Side-chain swaps in a nanobody against human Tenascin-R

The target was a fibronectin type-III domain of human Tenascin-R: SHLHFSHVTSSSVNITWSDPSPPADRLILNYSPRDEEEEMMEVSLDATKRHAVLMGLQPATEYIVNLVAVHGTVTSEPIVGSITTGID

The starting nanobody, numbered sequentially along its chain, was: EVQLVESGGGLVQPGGSLRLSCAASGFTFSKRLMSWVRQAPGKGLEWIGVIFLSGFTNYNPSLKSLVTISRDNSKNTLYLQMNSLRAEDTATYYCARKRQDNIGPGIGGLDIWGQGTTVTVSS

All structures and binding outcomes here were predicted by computation, and none was measured.

The first design changed proline 105 to lysine in the binder's CDR3, where the proline rested against target Glu77. It scored about level with the starting sequence, which remained the parent for further swaps. The lysine hydrogen-bonded to the backbone of target Thr75, but binder Asn58 lost its own bond to that backbone, so gain and loss may have cancelled.

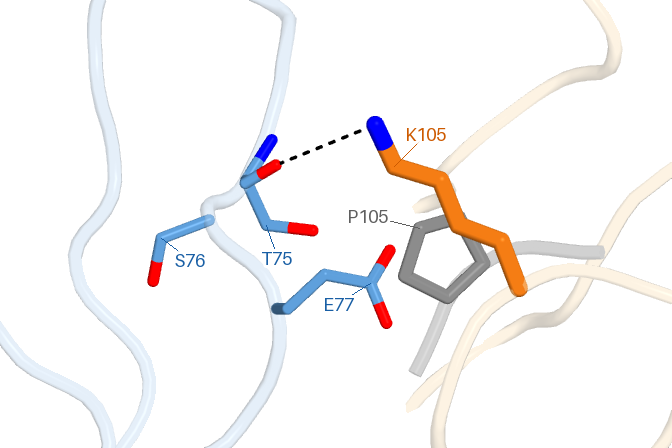
Proline 105 (gray) to lysine (orange), with target Thr75, Ser76 and Glu77 in blue. Dashes in these pictures mark polar contacts in a single prediction; the description keeps to bonds found in a majority of the models.

In CDR2, threonine 57 to valine replaced a residue that only grazed target Thr73. The swap was computed to be slightly favorable and was kept. Valine has a similar shape without the hydroxyl and touched Thr73 just as lightly, leaving the small gain unexplained.

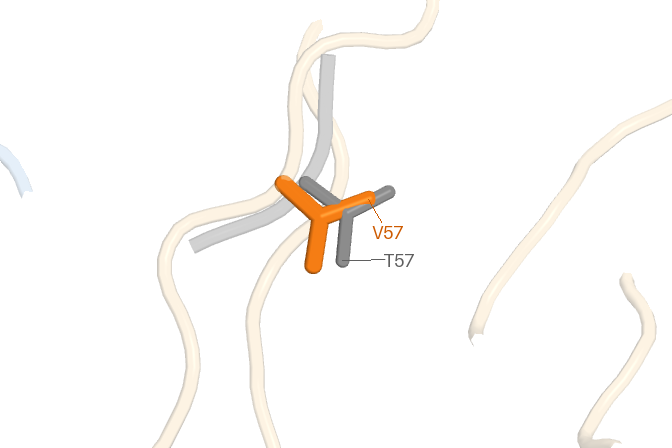
Threonine 57 to valine, with no target residue near enough to show.

Glycine 108 to valine added a side chain at a CDR3 position with no lasting target contact. It was predicted to be neutral and was dropped. The valine also stayed clear of the target, while contacts gained elsewhere, mainly by CDR1, may have balanced those lost by CDR3.

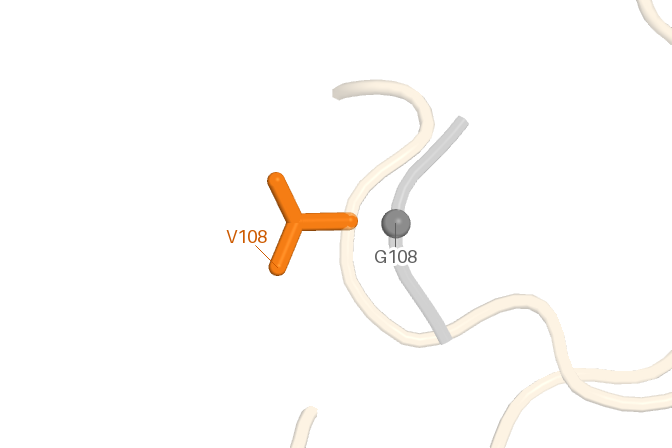
Glycine 108 to valine, with no target residue in range.

The neighboring swap, isoleucine 107 to threonine, also involved a residue without a regular partner on the target. This design scored above the parent and replaced it. Thr107 formed no steady contact either, but binder Tyr59 gained a backbone-to-backbone hydrogen bond with target Thr73, suggesting an indirect effect on how the nanobody sat.

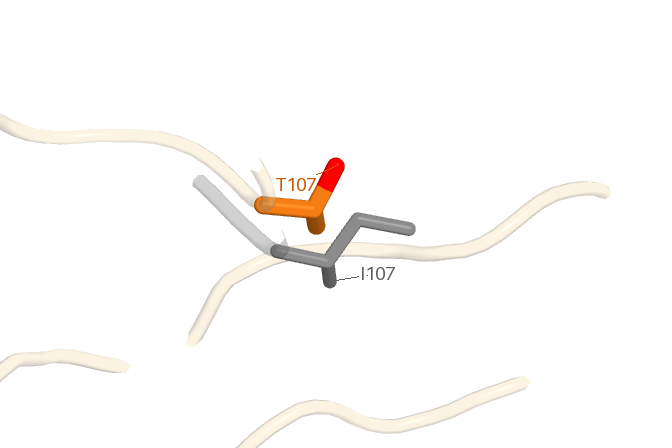
Isoleucine 107 to threonine, with no target residue nearby.

Glycine 108 to valine was then tried beside the new Thr107, with the glycine still making no lasting target contact. Here it was computed to be unfavorable and was discarded. Valine again found no partner, CDR1 contacts shifted, and binder Gln100 lost a bond to the backbone of target Arg34. The cost of restricting a flexible glycine may depend on its neighbors.

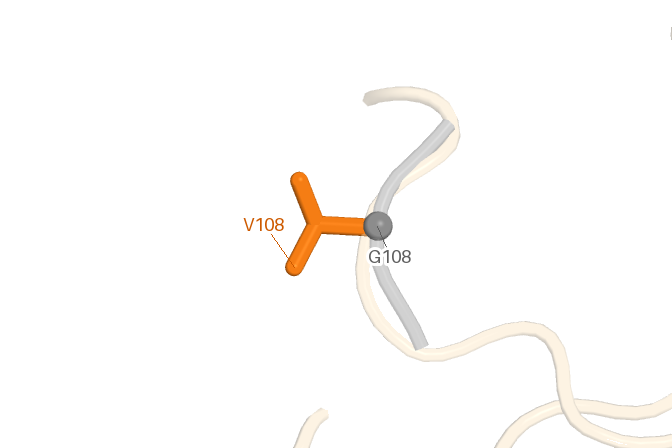
Glycine 108 to valine, with no target residue close enough to draw.

Glutamine 100 to asparagine shortened a well-connected CDR3 residue. Its side chain hydrogen-bonded to target Ser32 and the backbone of Pro33 and Arg34, its backbone bonded to Glu37 and Asn66, and it packed against Glu37 and Ile64. The swap was predicted to be beneficial and was carried forward. Asparagine kept all these contacts, and binder Asp101 gained a salt bridge to target Arg34, although the binder's Tyr59 bond was lost. A shorter side chain may fit this site more comfortably.

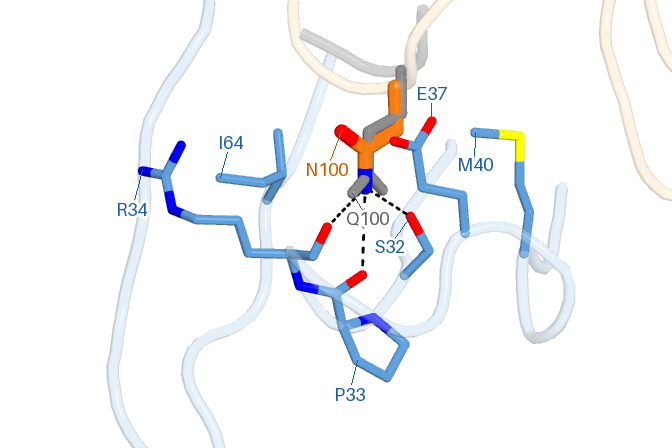
Glutamine 100 to asparagine, with target Ser32, Pro33, Arg34, Glu37 and Ile64.

Phenylalanine 56 to tyrosine added a hydroxyl to a CDR2 ring lying on target Ile28, Val70 and Thr75. The design scored about the same, so the parent stood. Tyrosine kept Ile28 and hydrogen-bonded to target Arg26 but left Val70 and Thr75, apparently an even trade.

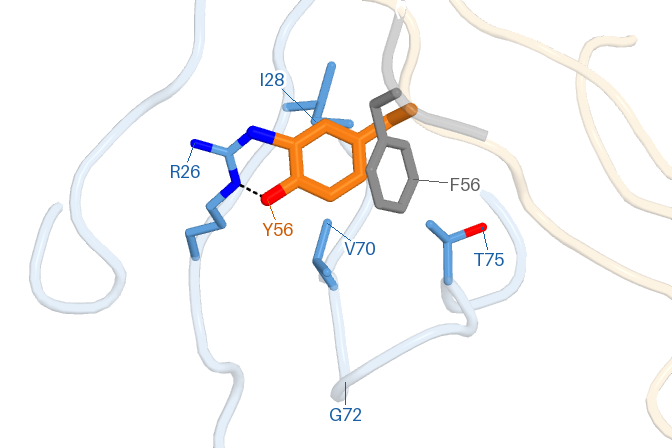
Phenylalanine 56 to tyrosine, with target Arg26, Ile28, Val70 and Thr75.

In CDR1, leucine 33 to threonine altered a residue that brushed target Asn30, Met40 and Glu42. It scored below the parent, and leucine stayed. Threonine no longer reached Glu42, and binder Thr28 moved its contacts from target Glu38 to Glu39. Leucine may help position the loop despite touching the target so little.

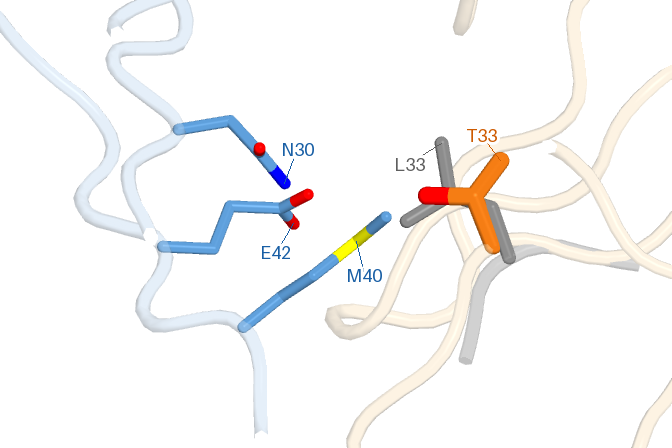
Leucine 33 to threonine, with target Asn30, Met40 and Glu42.

Asparagine 58 to serine changed a CDR2 residue that lay against target Val74 and Thr75 and hydrogen-bonded to both the side chain and backbone of Thr75. Computed to be favorable, this design became the parent. Serine kept both bonds, binder Tyr59 regained its backbone bond to target Thr73, and CDR3 added packing on target Asn30 and Ser76, though the salt bridge from binder Asp101 disappeared. Serine may have let CDR2 settle better along this target loop.

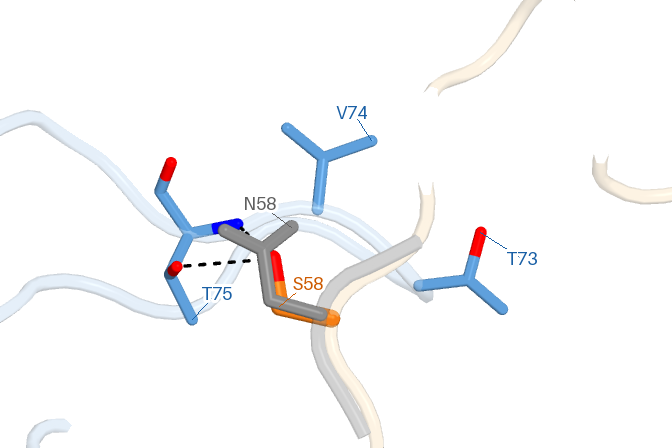
Asparagine 58 to serine, with target Thr73, Val74 and Thr75.

Leucine 53 to aspartate replaced a CDR2 residue that packed against target Met40 and Glu42 and bonded to Glu42 through its backbone. The swap was predicted to be strongly deleterious and was rejected. Aspartate still touched both residues but lost that bond and brought a negative charge next to Glu42. Repulsion was the likely cause, and CDR3 also lost packing on target Ile64 and Val68.

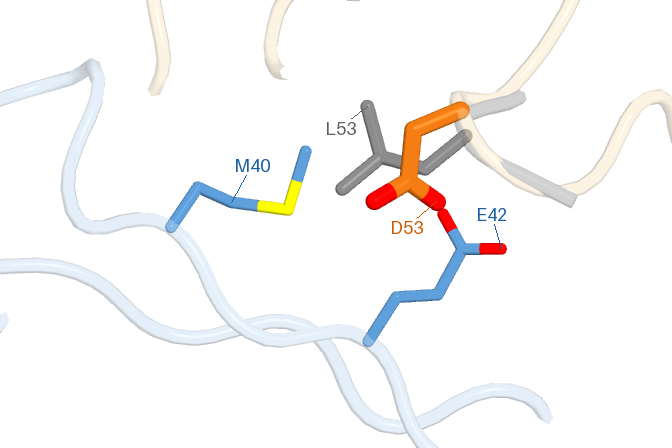
Leucine 53 to aspartate, with target Met40 and Glu42.

Aspartate 101 to threonine removed a charge from a CDR3 position in faint contact with target Ile64, Asn66 and Val80. It scored level with the parent and was not kept. Threonine packed against Ile64 and binder Arg99 formed a salt bridge with target Glu37, but these additions evidently counted for little.

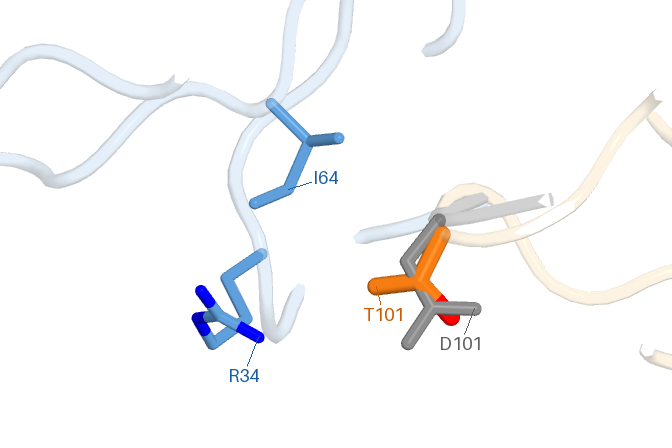
Aspartate 101 to threonine, with target Arg34 and Ile64.

Leucine 53 to isoleucine revisited the binder residue lying on target Met40 and Glu42. The prediction was neutral, and leucine was retained. Isoleucine covered both and also reached target Met41. Like aspartate, it lost the backbone bond to Glu42, which suggests that aspartate's penalty came mainly from putting a charge in place of a nonpolar side chain.

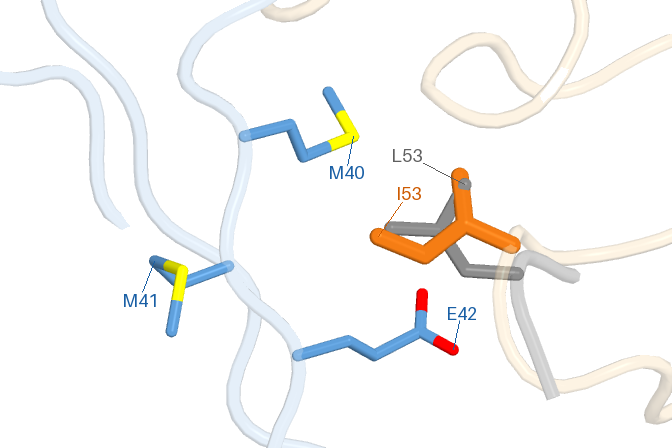
Leucine 53 to isoleucine, with target Met40, Met41 and Glu42.

Aspartate 101 to serine returned to the position that skimmed target Ile64, Asn66 and Val80. This was computed to make little difference, and the parent was unchanged. Serine only grazed Ile64, and binder Arg99 again paired with target Glu37. The position seemed tolerant of small polar residues.

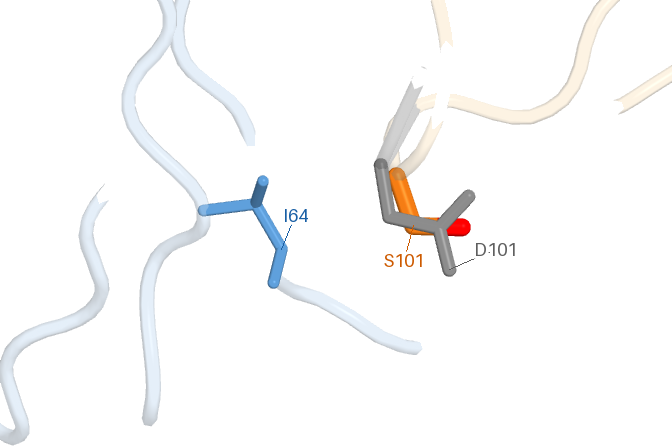
Aspartate 101 to serine, with target Ile64.

Asparagine 100 to threonine altered the side chain that hydrogen-bonded to target Ser32, Pro33 and Arg34. The design scored on a par with the parent and was set aside. Threonine lost those bonds but kept the backbone bond to target Asn66 and packed against Glu37 and Met40. That packing, with a new salt bridge from binder Arg97 to target Glu37, may have compensated.

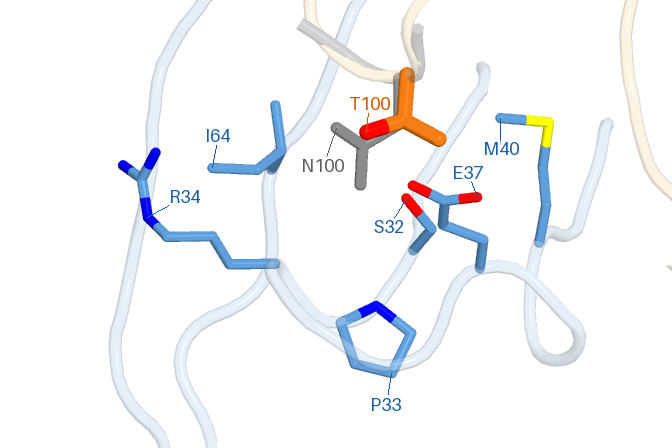
Asparagine 100 to threonine, with target Ser32, Pro33, Arg34, Glu37 and Met40.

Serine 58 to threonine added a methyl group to the residue holding two hydrogen bonds with target Thr75. It was computed to be unfavorable, so serine stayed. Threonine lay against target Val74 and Thr75 but made neither bond, and binder Phe56 lost contact with Thr75. Branching beside the backbone may have turned the hydroxyl away.

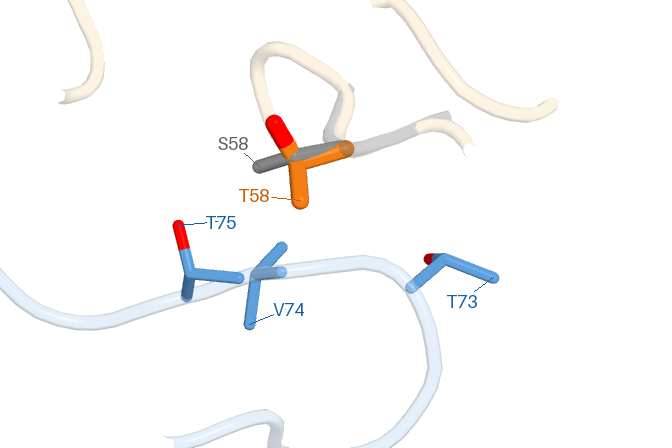
Serine 58 to threonine, with target Thr73, Val74 and Thr75.

Serine 58 to glutamine put a longer side chain at the same contact with target Thr75. Predicted to be neutral, it was not adopted. Glutamine bonded to the backbone of target Ser76 instead, while binder Trp47 packed against Thr75. Since glutamine matched serine where asparagine and threonine fell short, hydrogen-bond geometry probably mattered more than size.

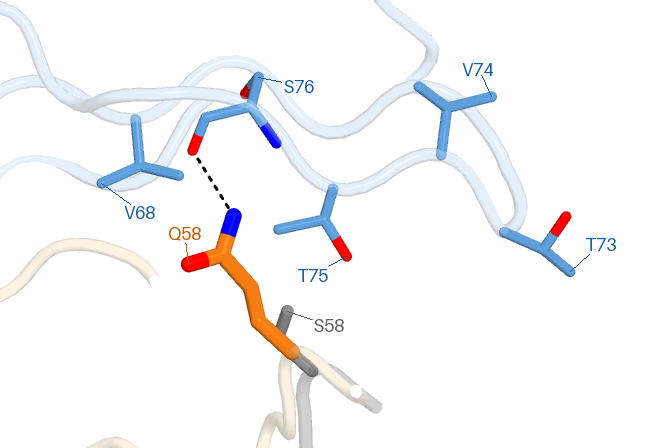
Serine 58 to glutamine, with target Val68, Thr73, Val74, Thr75 and Ser76.

In CDR3, isoleucine 103 to valine trimmed a residue sitting on target Asn30, Asn66 and Val68. The design scored much like the parent, which was retained. Valine kept Asn66 and exchanged the other two for target Pro78, so either branched nonpolar residue seemed to suit this surface.

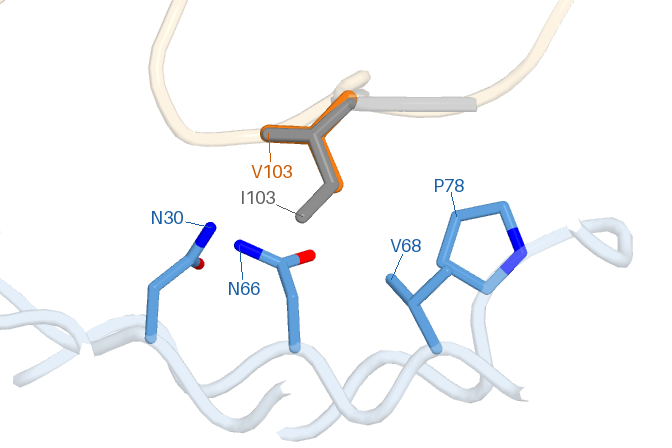
Isoleucine 103 to valine, with target Asn30, Asn66, Val68 and Pro78.

Arginine 32 to phenylalanine replaced a CDR1 residue that packed against target Glu37 and Glu38 and formed salt bridges with both. The swap was computed to be neutral and was not carried forward. The ring preserved the packing without the charge, implying that the salt bridges added little net benefit.

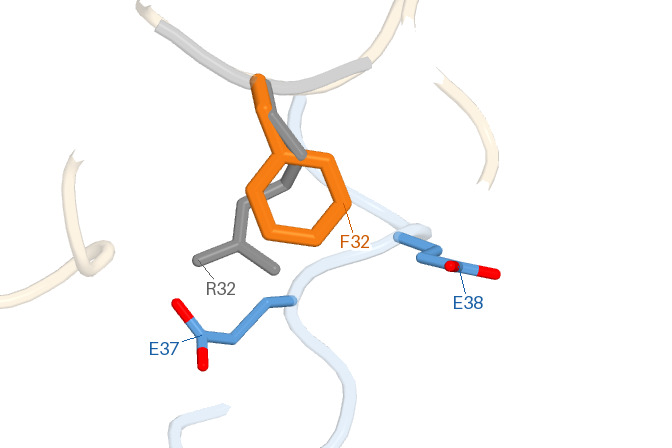
Arginine 32 to phenylalanine, with target Glu37 and Glu38.

Asparagine 100 to arginine placed a long, charged side chain where asparagine bonded to target Ser32, Pro33 and Arg34 and lay on Glu37 and Ile64. It was predicted to be deleterious and was dropped. Arginine kept bonds to target Ser32 and Asn66 but reached to the backbone of Asp35, Glu36 and Glu38, while binder Thr28 lost its hold on Glu38. Threonine at 100 had cost the same Thr28 contacts without penalty, so arginine's bulk or charge was the likelier cause.

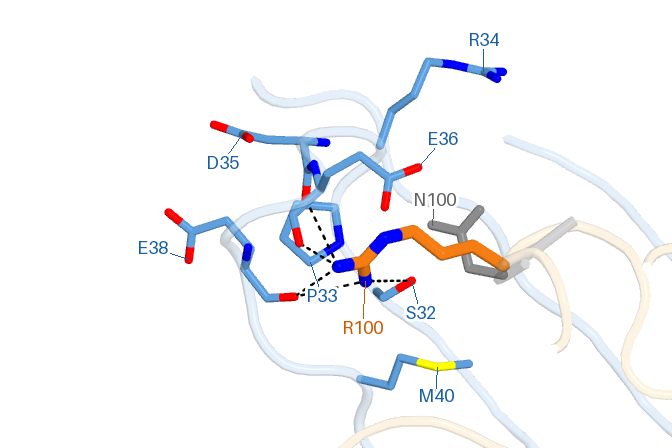
Asparagine 100 to arginine, with target Ser32, Pro33, Arg34, Asp35, Glu36 and Glu38.

The best design combined threonine 57 to valine, asparagine 58 to serine, glutamine 100 to asparagine and isoleucine 107 to threonine. It scored far above the start, with a confidently predicted interface, and its sequence was: EVQLVESGGGLVQPGGSLRLSCAASGFTFSKRLMSWVRQAPGKGLEWIGVIFLSGFVSYNPSLKSLVTISRDNSKNTLYLQMNSLRAEDTATYYCARKRNDNIGPGTGGLDIWGQGTTVTVSS

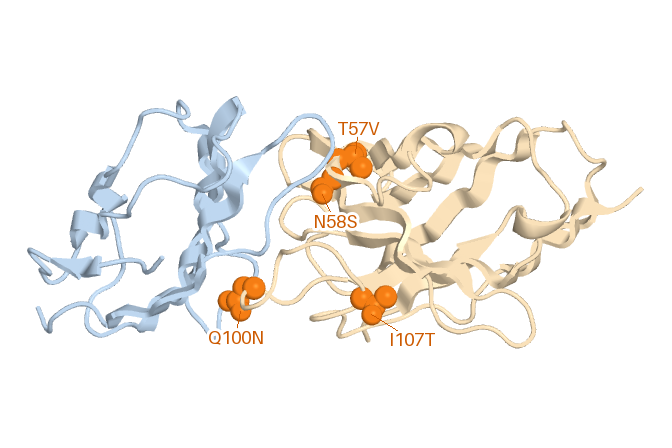
The final complex, with the target pale blue, the binder pale orange and the changed side chains as orange spheres.

Overall, the predictions favored nonpolar binder residues over the target's strands and compact polar ones beside its loops. Binder Phe52 and Phe56 covered target Ile28 and Thr75, Leu53 lay on target Met40 and Glu42, and Ile103 on target Asn30, Asn66 and Val68. Similar side chains were tolerated at 53, 56 and 103. Binder position 58 did best with serine or glutamine, hydrogen-bonded to target Thr75 or Ser76 respectively, and position 100 with a short residue, asparagine or threonine. In CDR1, Thr28, Lys31 and Arg32 met the target's acidic Glu37 and Glu38 patch, though position 32 did not need its charge. Binder Thr107 and, slightly, Val57 were favored despite having little or no direct contact.

The predictions argued most strongly against a negative charge at binder position 53, beside target Glu42. They also disfavored arginine at binder position 100, threonine at 33 or 58, and valine at 108 once Thr107 was present.